Designing a nanobody against a DUF4467 domain-containing protein

The target is a DUF4467 domain-containing protein from Bacteroidota, possibly a single domain of it.

Target sequence: MKIRFIFLFLIFFGLLSCNNKSSTEIYELVKQTEKIQIVFNTRLDKYTDITERRDIRKFDDYISEEDTPIYNCGYDGYIIFFGEQGSVRMDFNLSDDCQHVLYIFGDVLQTKKLTPDGLEYLRSLQPK

Starting nanobody, numbered sequentially along the chain: QVQLQESGGGLVQAGGSLRLSCAASAANLSDYFVGWYRQAPGKERAAAAAATRGGDTYAADSVKGRFTISRDNAKNTVYLQMNSLKPEDTAVYYCAAQDYTGYGNRYWGQGTQVTVSS

This is the structural model for those sequences.
């Protein structure tokens, strides 16, 4: 009964190959990423590199799937997600009323809310 | 690499319109995500409008319905049509092009001043 229900559900949505697996945009971004670099706009000469797979995967928990408006608040820094097919640059704002990221993935502009964990993590890296 | 030059800024009355242009050289803008950013006095530079390579367009909530980005690939130029201008739209407007490869480099123009009087 569960197997047939799941099978009918998958047939009903009818999406092929690349879409047989339900995934979020952030999950797909993180999955293709081999290195992350974080830079704050106040200290462009310094950066945080992240190369451990376990730490890279945490970024799926730092950026929510909740869309935001394109705010008029500017950006405190950026994150570069390096992958084999290219990179994704994600601008972020950490201020109390704007806490979001802006990036392009798959030729689509995305603006997403930062999670509490993502906000805490990025603030812990912010230069003094 | 890509070089961007803005034009079309100036002084305009509230409720008026302006059209900004951004001409590119040394690169083909059809290969880039393009956008208009603005920096109001005392504020950080923030996105106002953007266009993907595939032609999808985006606008900040503060300008949605009033500002329209477009591109003319034959002229290697991107435009910002600005209608129903408000004093809070006063800013330096920057054209940007961002590649999708390598380090995600973003290239900027020199900016053009828009001043909206009340």
């Amino acid at each position: 009964m569960k197997i047939r229900f799941i099978f009918l559900f998958l047939i009903f949505f009818g999406l092929l190959s690349c879409n047989n697996k339900s995934s979020t945009e952030i999950y797909e971004l993180v999955k293709q990423t081999e290195k992350i670099q974080i830079v704050f706009n106040t200290r462009l000469d310094k950066y945080t590199d992240i190369t451990e797979r376990r730490d890279i995967r945490k970024f799926d928990d730092y950026i929510s799937e909740e869309d935001t408006p394109i705010y008029n608040c500017g950006y405190d820094g950026y994150i570069i997600f390096f992958g084999e097919q290219g990179s994704v640059r994600m601008d972020f704002n950490l201020s109390d009323d704007c806490q979001h990221v802006l990036y392009i993935f798959g030729d689509v502009l995305q603006t997403k809310k930062l999670t509490p964990d993502g906000l805490e993590y990025l603030r812990s890296l912010q230069p003094k | 690499q890509v070089q961007l030059q803005e034009s079309g800024g100036g002084l305009v009355q509230a409720g008026g319109s302006l059209r900004l242009s951004c001409a590119a050289s040394a690169a083909n803008l059809s290969d880039y995500f393009v956008g208009w950013y603005r920096q109001a006095p005392g504020k950080e530079r923030a996105a106002a409008a953007a266009a993907t390579r595939g032609g999808d367009t985006y606008a900040a909530d503060s300008v949605k319905g009033r500002f329209t980005i477009s591109r003319d690939n034959a002229k290697n130029t991107v435009y910002l049509q600005m209608n129903s201008l408000k004093p809070e739209d006063t800013a330096v407007y920057y054209c940007a092009a961002q590649d999708y490869t390598g380090y995600g480099n973003r290239y900027w123009g020199q900016g053009t001043q828009v001043t909206v009087s009340s």

All the structures and binding effects we discuss come from computed models of the complex, and none has been measured.

We begin with N28T, in the nanobody's CDR1, and the predicted effect is neutral. Neither asparagine nor threonine keeps a steady contact with the target, so exchanging one small polar side chain for another probably has little to act on. We keep the starting design.

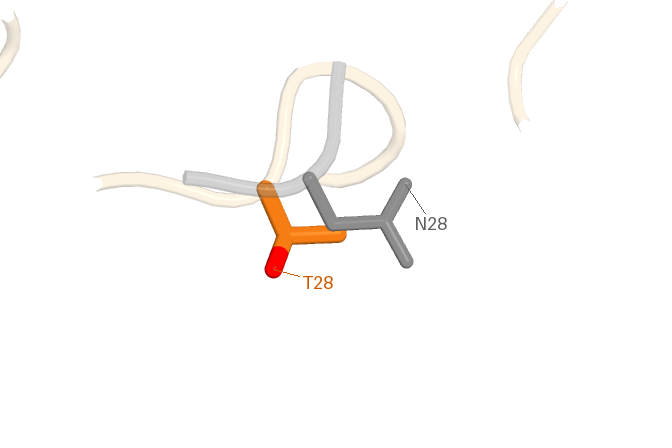
N28T, with the old side chain in gray and the new one in orange; target residues, blue in these close-ups, are too distant to be drawn here. Dashes in these pictures mark polar contacts in a single prediction; only those that persist from model to model count as bonds in the text.

Y103F, in CDR3, is computed to make no real difference. The tyrosine packs against target F82, whereas the phenylalanine lies against target G86 and S87 and hydrogen-bonds to S87 through its backbone. Nearby, nanobody Y100 exchanges target I104 for G106. The loop seems to trade one set of contacts for a comparable one, and the tyrosine stays.

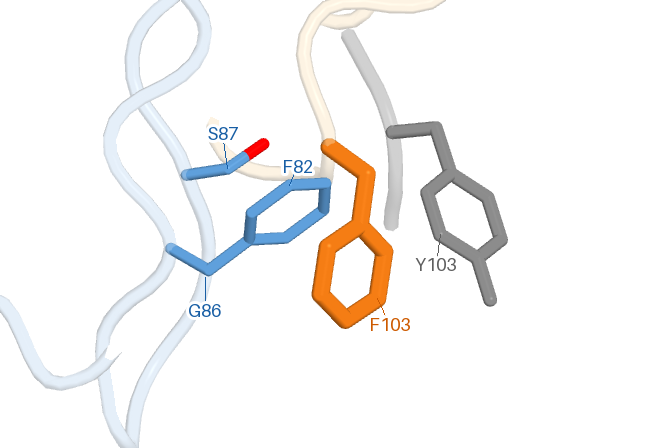
Y103F with target F82, G86 and S87.

Next comes Y58I in CDR2, a predicted loss. The tyrosine rests on target L109, in a strand, and hydrogen-bonds to that residue's backbone. Isoleucine is hydrophobic too, but it is shorter and has no polar tip, which may be the problem. The variant cannot be placed on the target with confidence, and we set it aside.

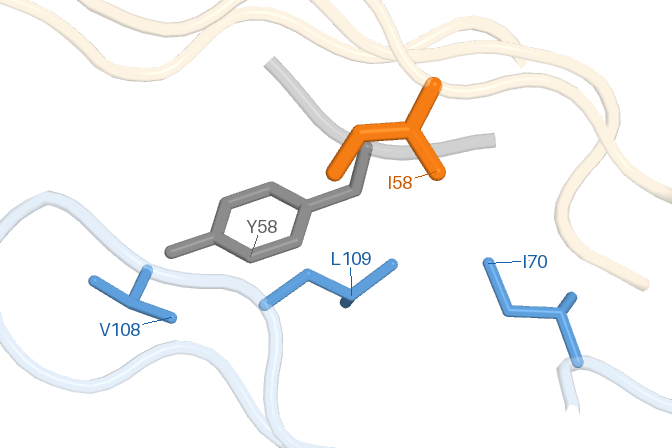
Y58I with target I70, V108 and L109.

The neighboring replacement, A59M, is computed to be favorable. Alanine only grazes I70, in a target loop, and the longer, more flexible methionine does no more than that. The contacts therefore do not explain the result. We carry M59 forward in what is now the best design so far.

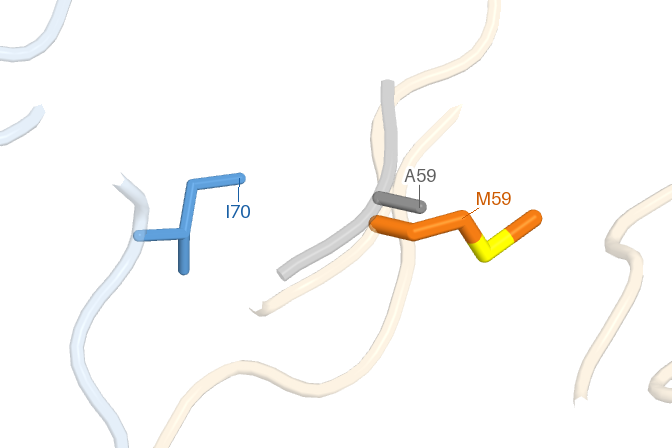
A59M with target I70.

On that background, G104A in CDR3 gives a predicted gain. Glycine offers a backbone hydrogen bond to target S87, while alanine packs against both S87 and R89 on the same strand. Nanobody Y100 now makes a backbone-to-backbone hydrogen bond with S87, Y103 reaches target I80, and T52 gains a hydrogen bond to target D107. In exchange, Y100 leaves target I104, Y103 gives up a backbone bond to S87, and R53 loses a salt bridge with D107. The added methyl group plausibly fills a small space and steadies the loop against the strand. A104 joins M59 in the best design so far.

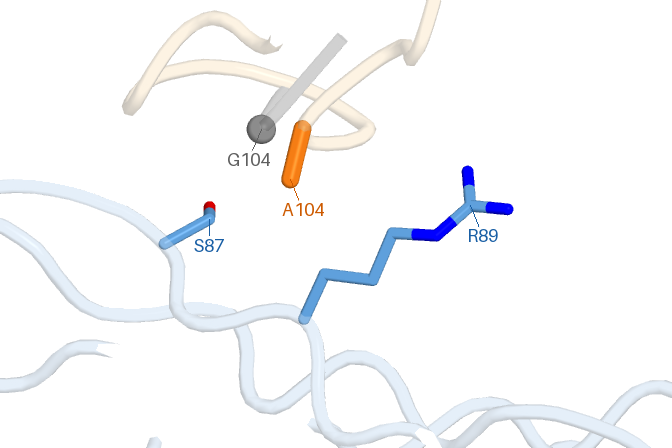
G104A with target S87 and R89.

Now consider R53G/G54N/Q98A, which produces a large predicted loss. Before the change, the backbones of R53 and G54 in CDR2 hydrogen-bond to target D107, and Q98 in CDR3 lies against target R89. Afterward, the model finds no reliable arrangement of the complex. Moving a glycine within CDR2 could reshape the turn that holds D107, and alanine lacks the reach of glutamine, but we cannot apportion the loss among these replacements. None is kept.

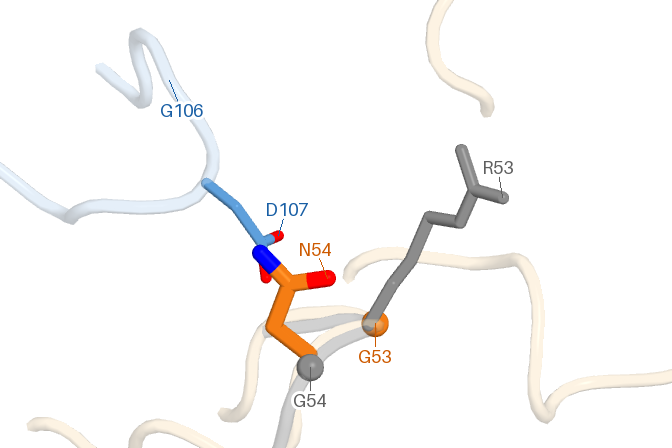
R53G and G54N, laid onto the earlier design's pose, with target G106 and D107.

F33Y, in CDR1, is computed to be unfavorable. Phenylalanine sits against the hydrophobic target residues I104 and L109, and tyrosine retains only I104. In this setting, the added hydroxyl may shift the ring away from L109 without finding a partner of its own. The best design so far keeps its phenylalanine.

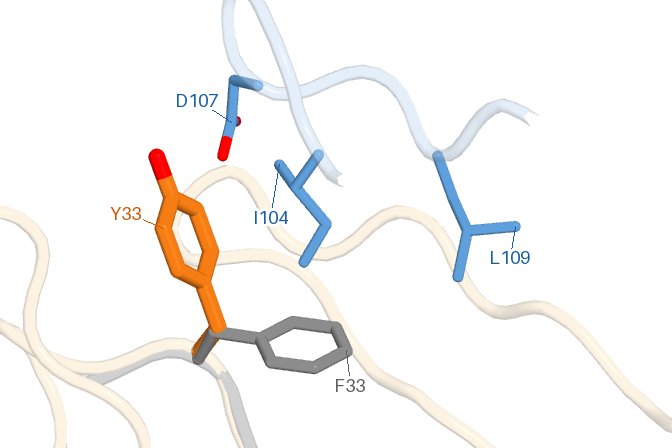
F33Y with target I104, D107 and L109.

With N105A, in CDR3, we see a large predicted loss. Neither the asparagine nor the alanine is in steady contact with the target, so the contacts offer no explanation. A residue can evidently matter to the prediction without touching the other protein. We leave N105 in place.

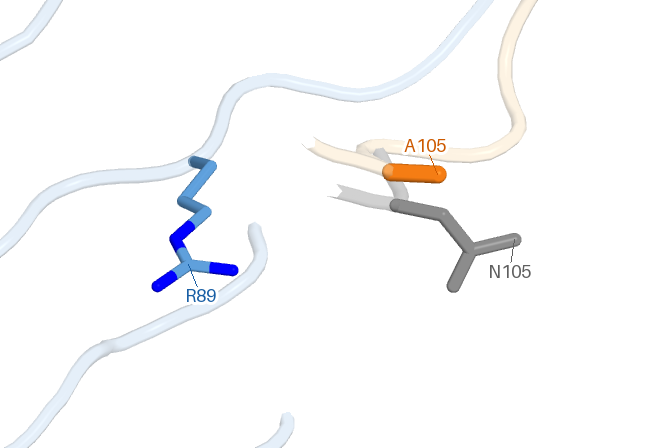
N105A with target R89.

The combination F33Y/D56K/N105A is computed to be favorable, although F33Y and N105A are each a predicted loss alone. Y33 again packs on target I104 without L109, and A105 just brushes target R89. In CDR2, D56 lies at the edge of contact with target D107, and K56 lightly touches both D107 and V108. Elsewhere, nanobody T52 gains packing on target I104, while framework residues E44 and A46 pick up target G74 and C73, respectively.

Putting a positive charge in place of a negative one near D107 could ease repulsion, though this comparison alone cannot single out a cause. All three replacements enter the best design so far, alongside M59 and A104.

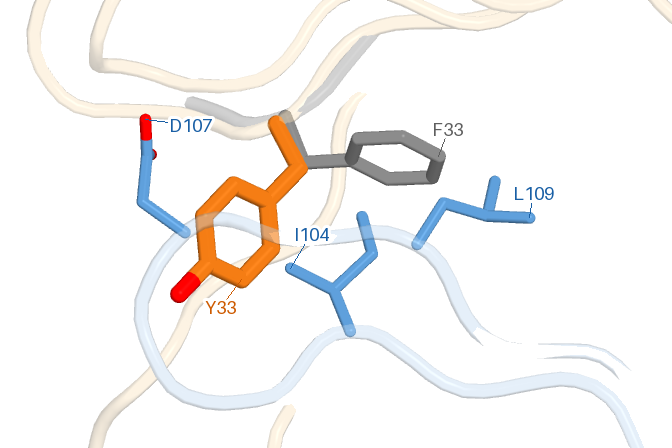
F33Y with target I104, D107 and L109.

Reversing just one of them, with K56D, is computed to be strongly unfavorable. The lysine's light touch on target D107 and V108 gives way to no steady contact at all. Nanobody R53 regains its salt bridge with D107, but A46, T52 and Y103 lose their packing on target C73, I104 and I80, respectively. This design isolates position 56: with Y33 and A105 present, the predictions much prefer lysine to aspartate. Charge is a reasonable explanation, since it can act without close packing. We retain K56.

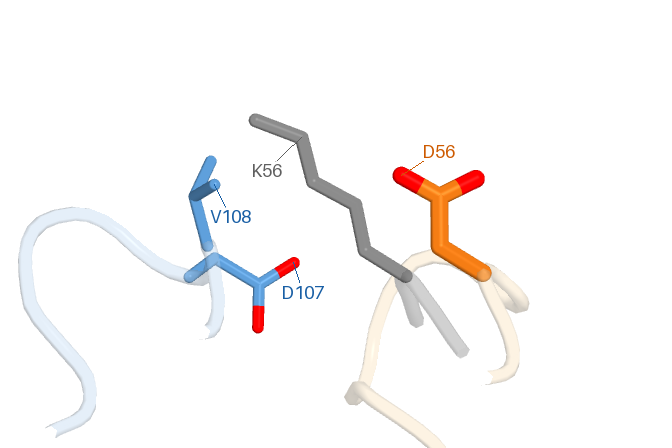
K56D with target D107 and V108.

For Y33F/T52I/Y58R, the result is a large predicted loss. F33 keeps target I104 and adds D107. I52 packs on target D107, V108 and L109, but loses threonine's contact with I104 and cannot make its hydrogen bond to D107. R58 gives up tyrosine's contact with target V108, keeps the packing and backbone bond at L109, lies against I70 and T111, and hydrogen-bonds to T111 and the backbone of T68.

Meanwhile, nanobody R53 and G54 lose their backbone bonds to D107, and A46 leaves target C73. The new contacts may be poor compensation for stripping a carboxylate of its polar partners, although no one replacement can be held responsible. We carry none forward.

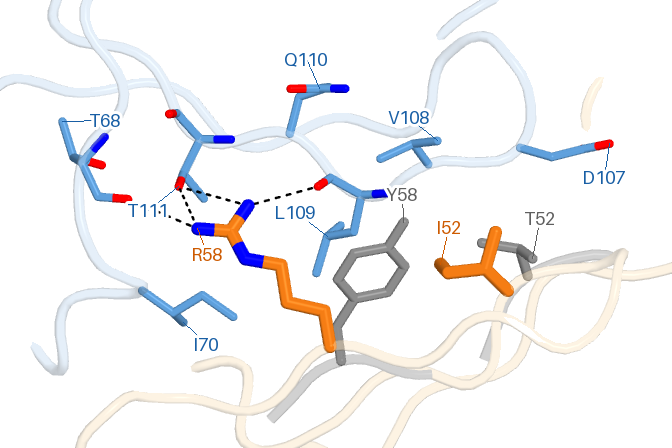
T52I and Y58R with target T68, I70, D107, V108, L109, Q110 and T111.

Y33L brings a predicted loss. Leucine packs on target I104 just as tyrosine does, but nanobody R53 loses its backbone hydrogen bond to target D107. A flat aromatic ring at position 33 may help support the adjacent CDR2 loop in a way that a smaller, branched side chain does not. Y33 remains.

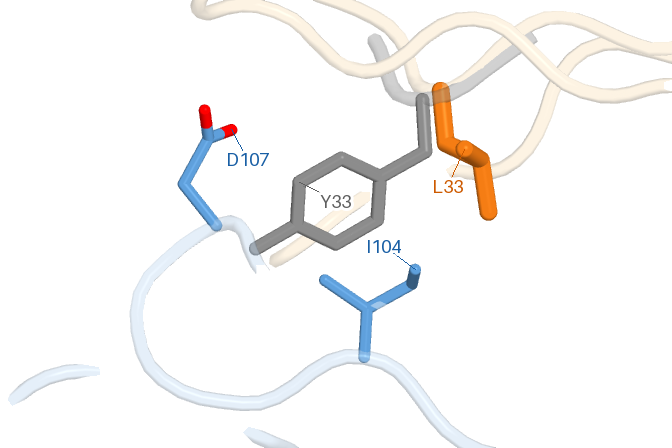
Y33L with target I104 and D107.

Back in CDR2, Y58V is computed to be highly unfavorable. The tyrosine now covers target V108 and L109 and still bonds to the L109 backbone, whereas the valine variant has no dependable modelled position on the target. Together with the isoleucine result, this suggests that a short hydrophobic side chain cannot supply the reach and hydrogen bonding needed here. We keep Y58.

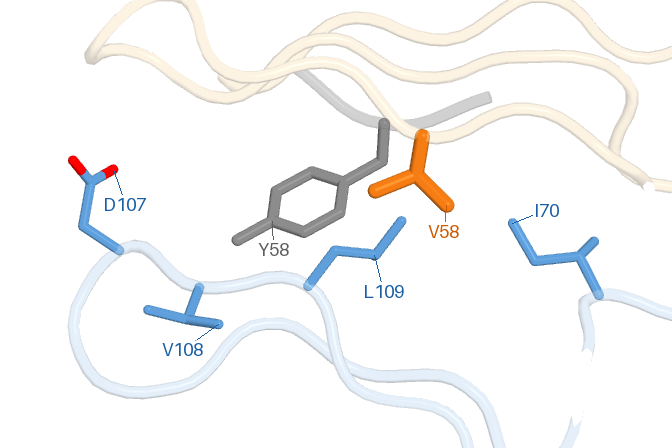
Y58V with target I70, D107, V108 and L109.

Y100W, in CDR3, yields neither a predicted gain nor a loss. Both residues make the backbone-to-backbone hydrogen bond with target S87, and tryptophan adds some packing on target G86. Because the shared bond does not use the side chain, either ring can presumably serve. The best design so far is unchanged.

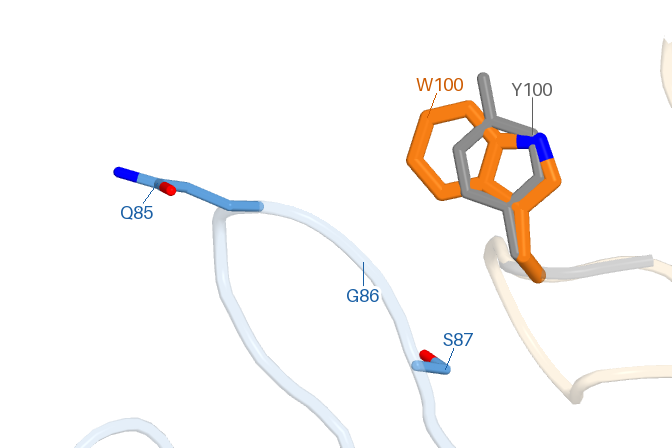
Y100W with target Q85, G86 and S87.

N28T, tried on the present background, is computed to be neutral. This CDR1 position still has no steady contact with the target in either form. Nanobody Y58 loses its packing on target V108, apparently at little cost, and we stay with asparagine.

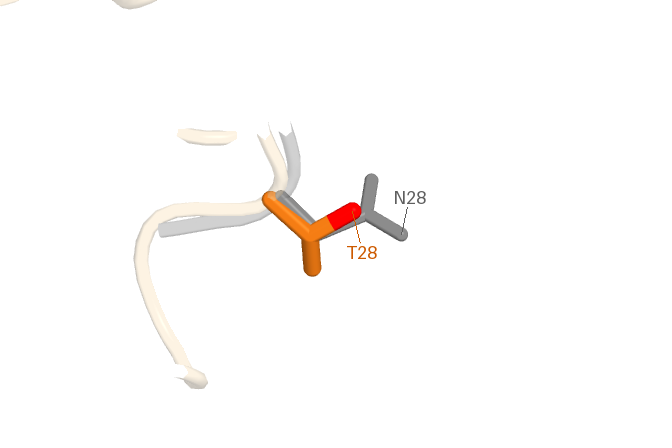
N28T, with no target residue near enough to be drawn.

K56A/A104V/R106F leads to a large predicted loss. Beforehand, K56 sits near target D107 and V108, and A104 fits against target S87 and R89. R106, in CDR3, forms a salt bridge with target D91 and packs on R89 despite their like charges. The variant gives no trustworthy model of the complex. It removes positive charges near target aspartates and puts a branched side chain where a methyl group fits, and any of these changes could contribute. We keep none of them.

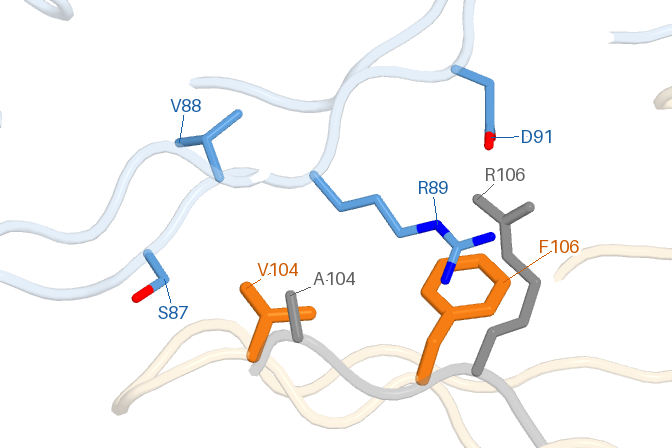
A104V and R106F with target S87, V88, R89 and D91.

The best design overall carries F33Y/D56K/A59M/G104A/N105A. It has a confidently modelled interface and represents a large predicted gain over the starting nanobody.

Final sequence: QVQLQESGGGLVQAGGSLRLSCAASAANLSDYYVGWYRQAPGKERAAAAAATRGGKTYMADSVKGRFTISRDNAKNTVYLQMNSLKPEDTAVYYCAAQDYTGYAARYWGQGTQVTVSS

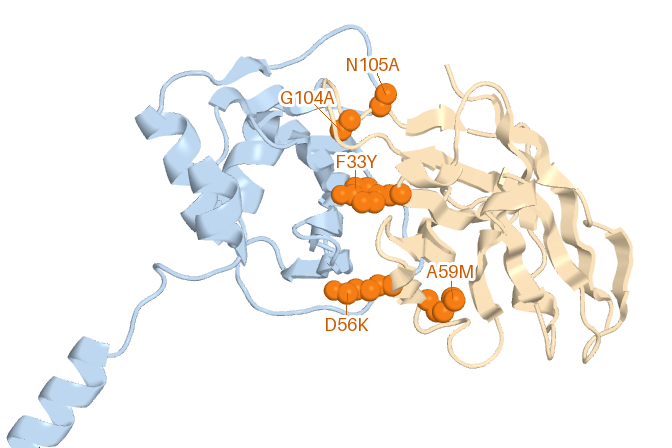
The whole final complex, with the target in pale blue, the nanobody in pale orange and the side chains that differ from the start as orange spheres.

So what does this target want from a binder? Around target D107, the predictions favor polar partners: the hydroxyl of nanobody T52, the backbones of R53 and G54 and, at least alongside Y33 and A105, lysine rather than aspartate at position 56. Against the neighboring hydrophobic residues, they favor an aromatic ring at nanobody position 33 for target I104, and tyrosine at 58, which both packs on target L109 and bonds to its backbone.

Along the target strand bearing S87 and R89, the favored design uses CDR3 backbone bonds from Y100 and G102, a small alanine at 104, and Q98 against R89, with R106 pairing with target D91. Nanobody Y103 covers target I80 and F82, and there is room for tryptophan at 100 or phenylalanine at 103. Nanobody E44, A46, A60 and D61 meet the target loop running from P69 to G74, and methionine is preferred to alanine at 59 for reasons the contacts do not reveal.

The predictions argue against short aliphatic side chains at nanobody position 58, leucine at 33, and combinations that disturb the bonds to target D107 or remove the positive charges at 56 and 106 while enlarging 104. They also favor judging replacements in context, since Y33 and A105 are each a predicted loss alone, yet belong to the best design when K56 accompanies them.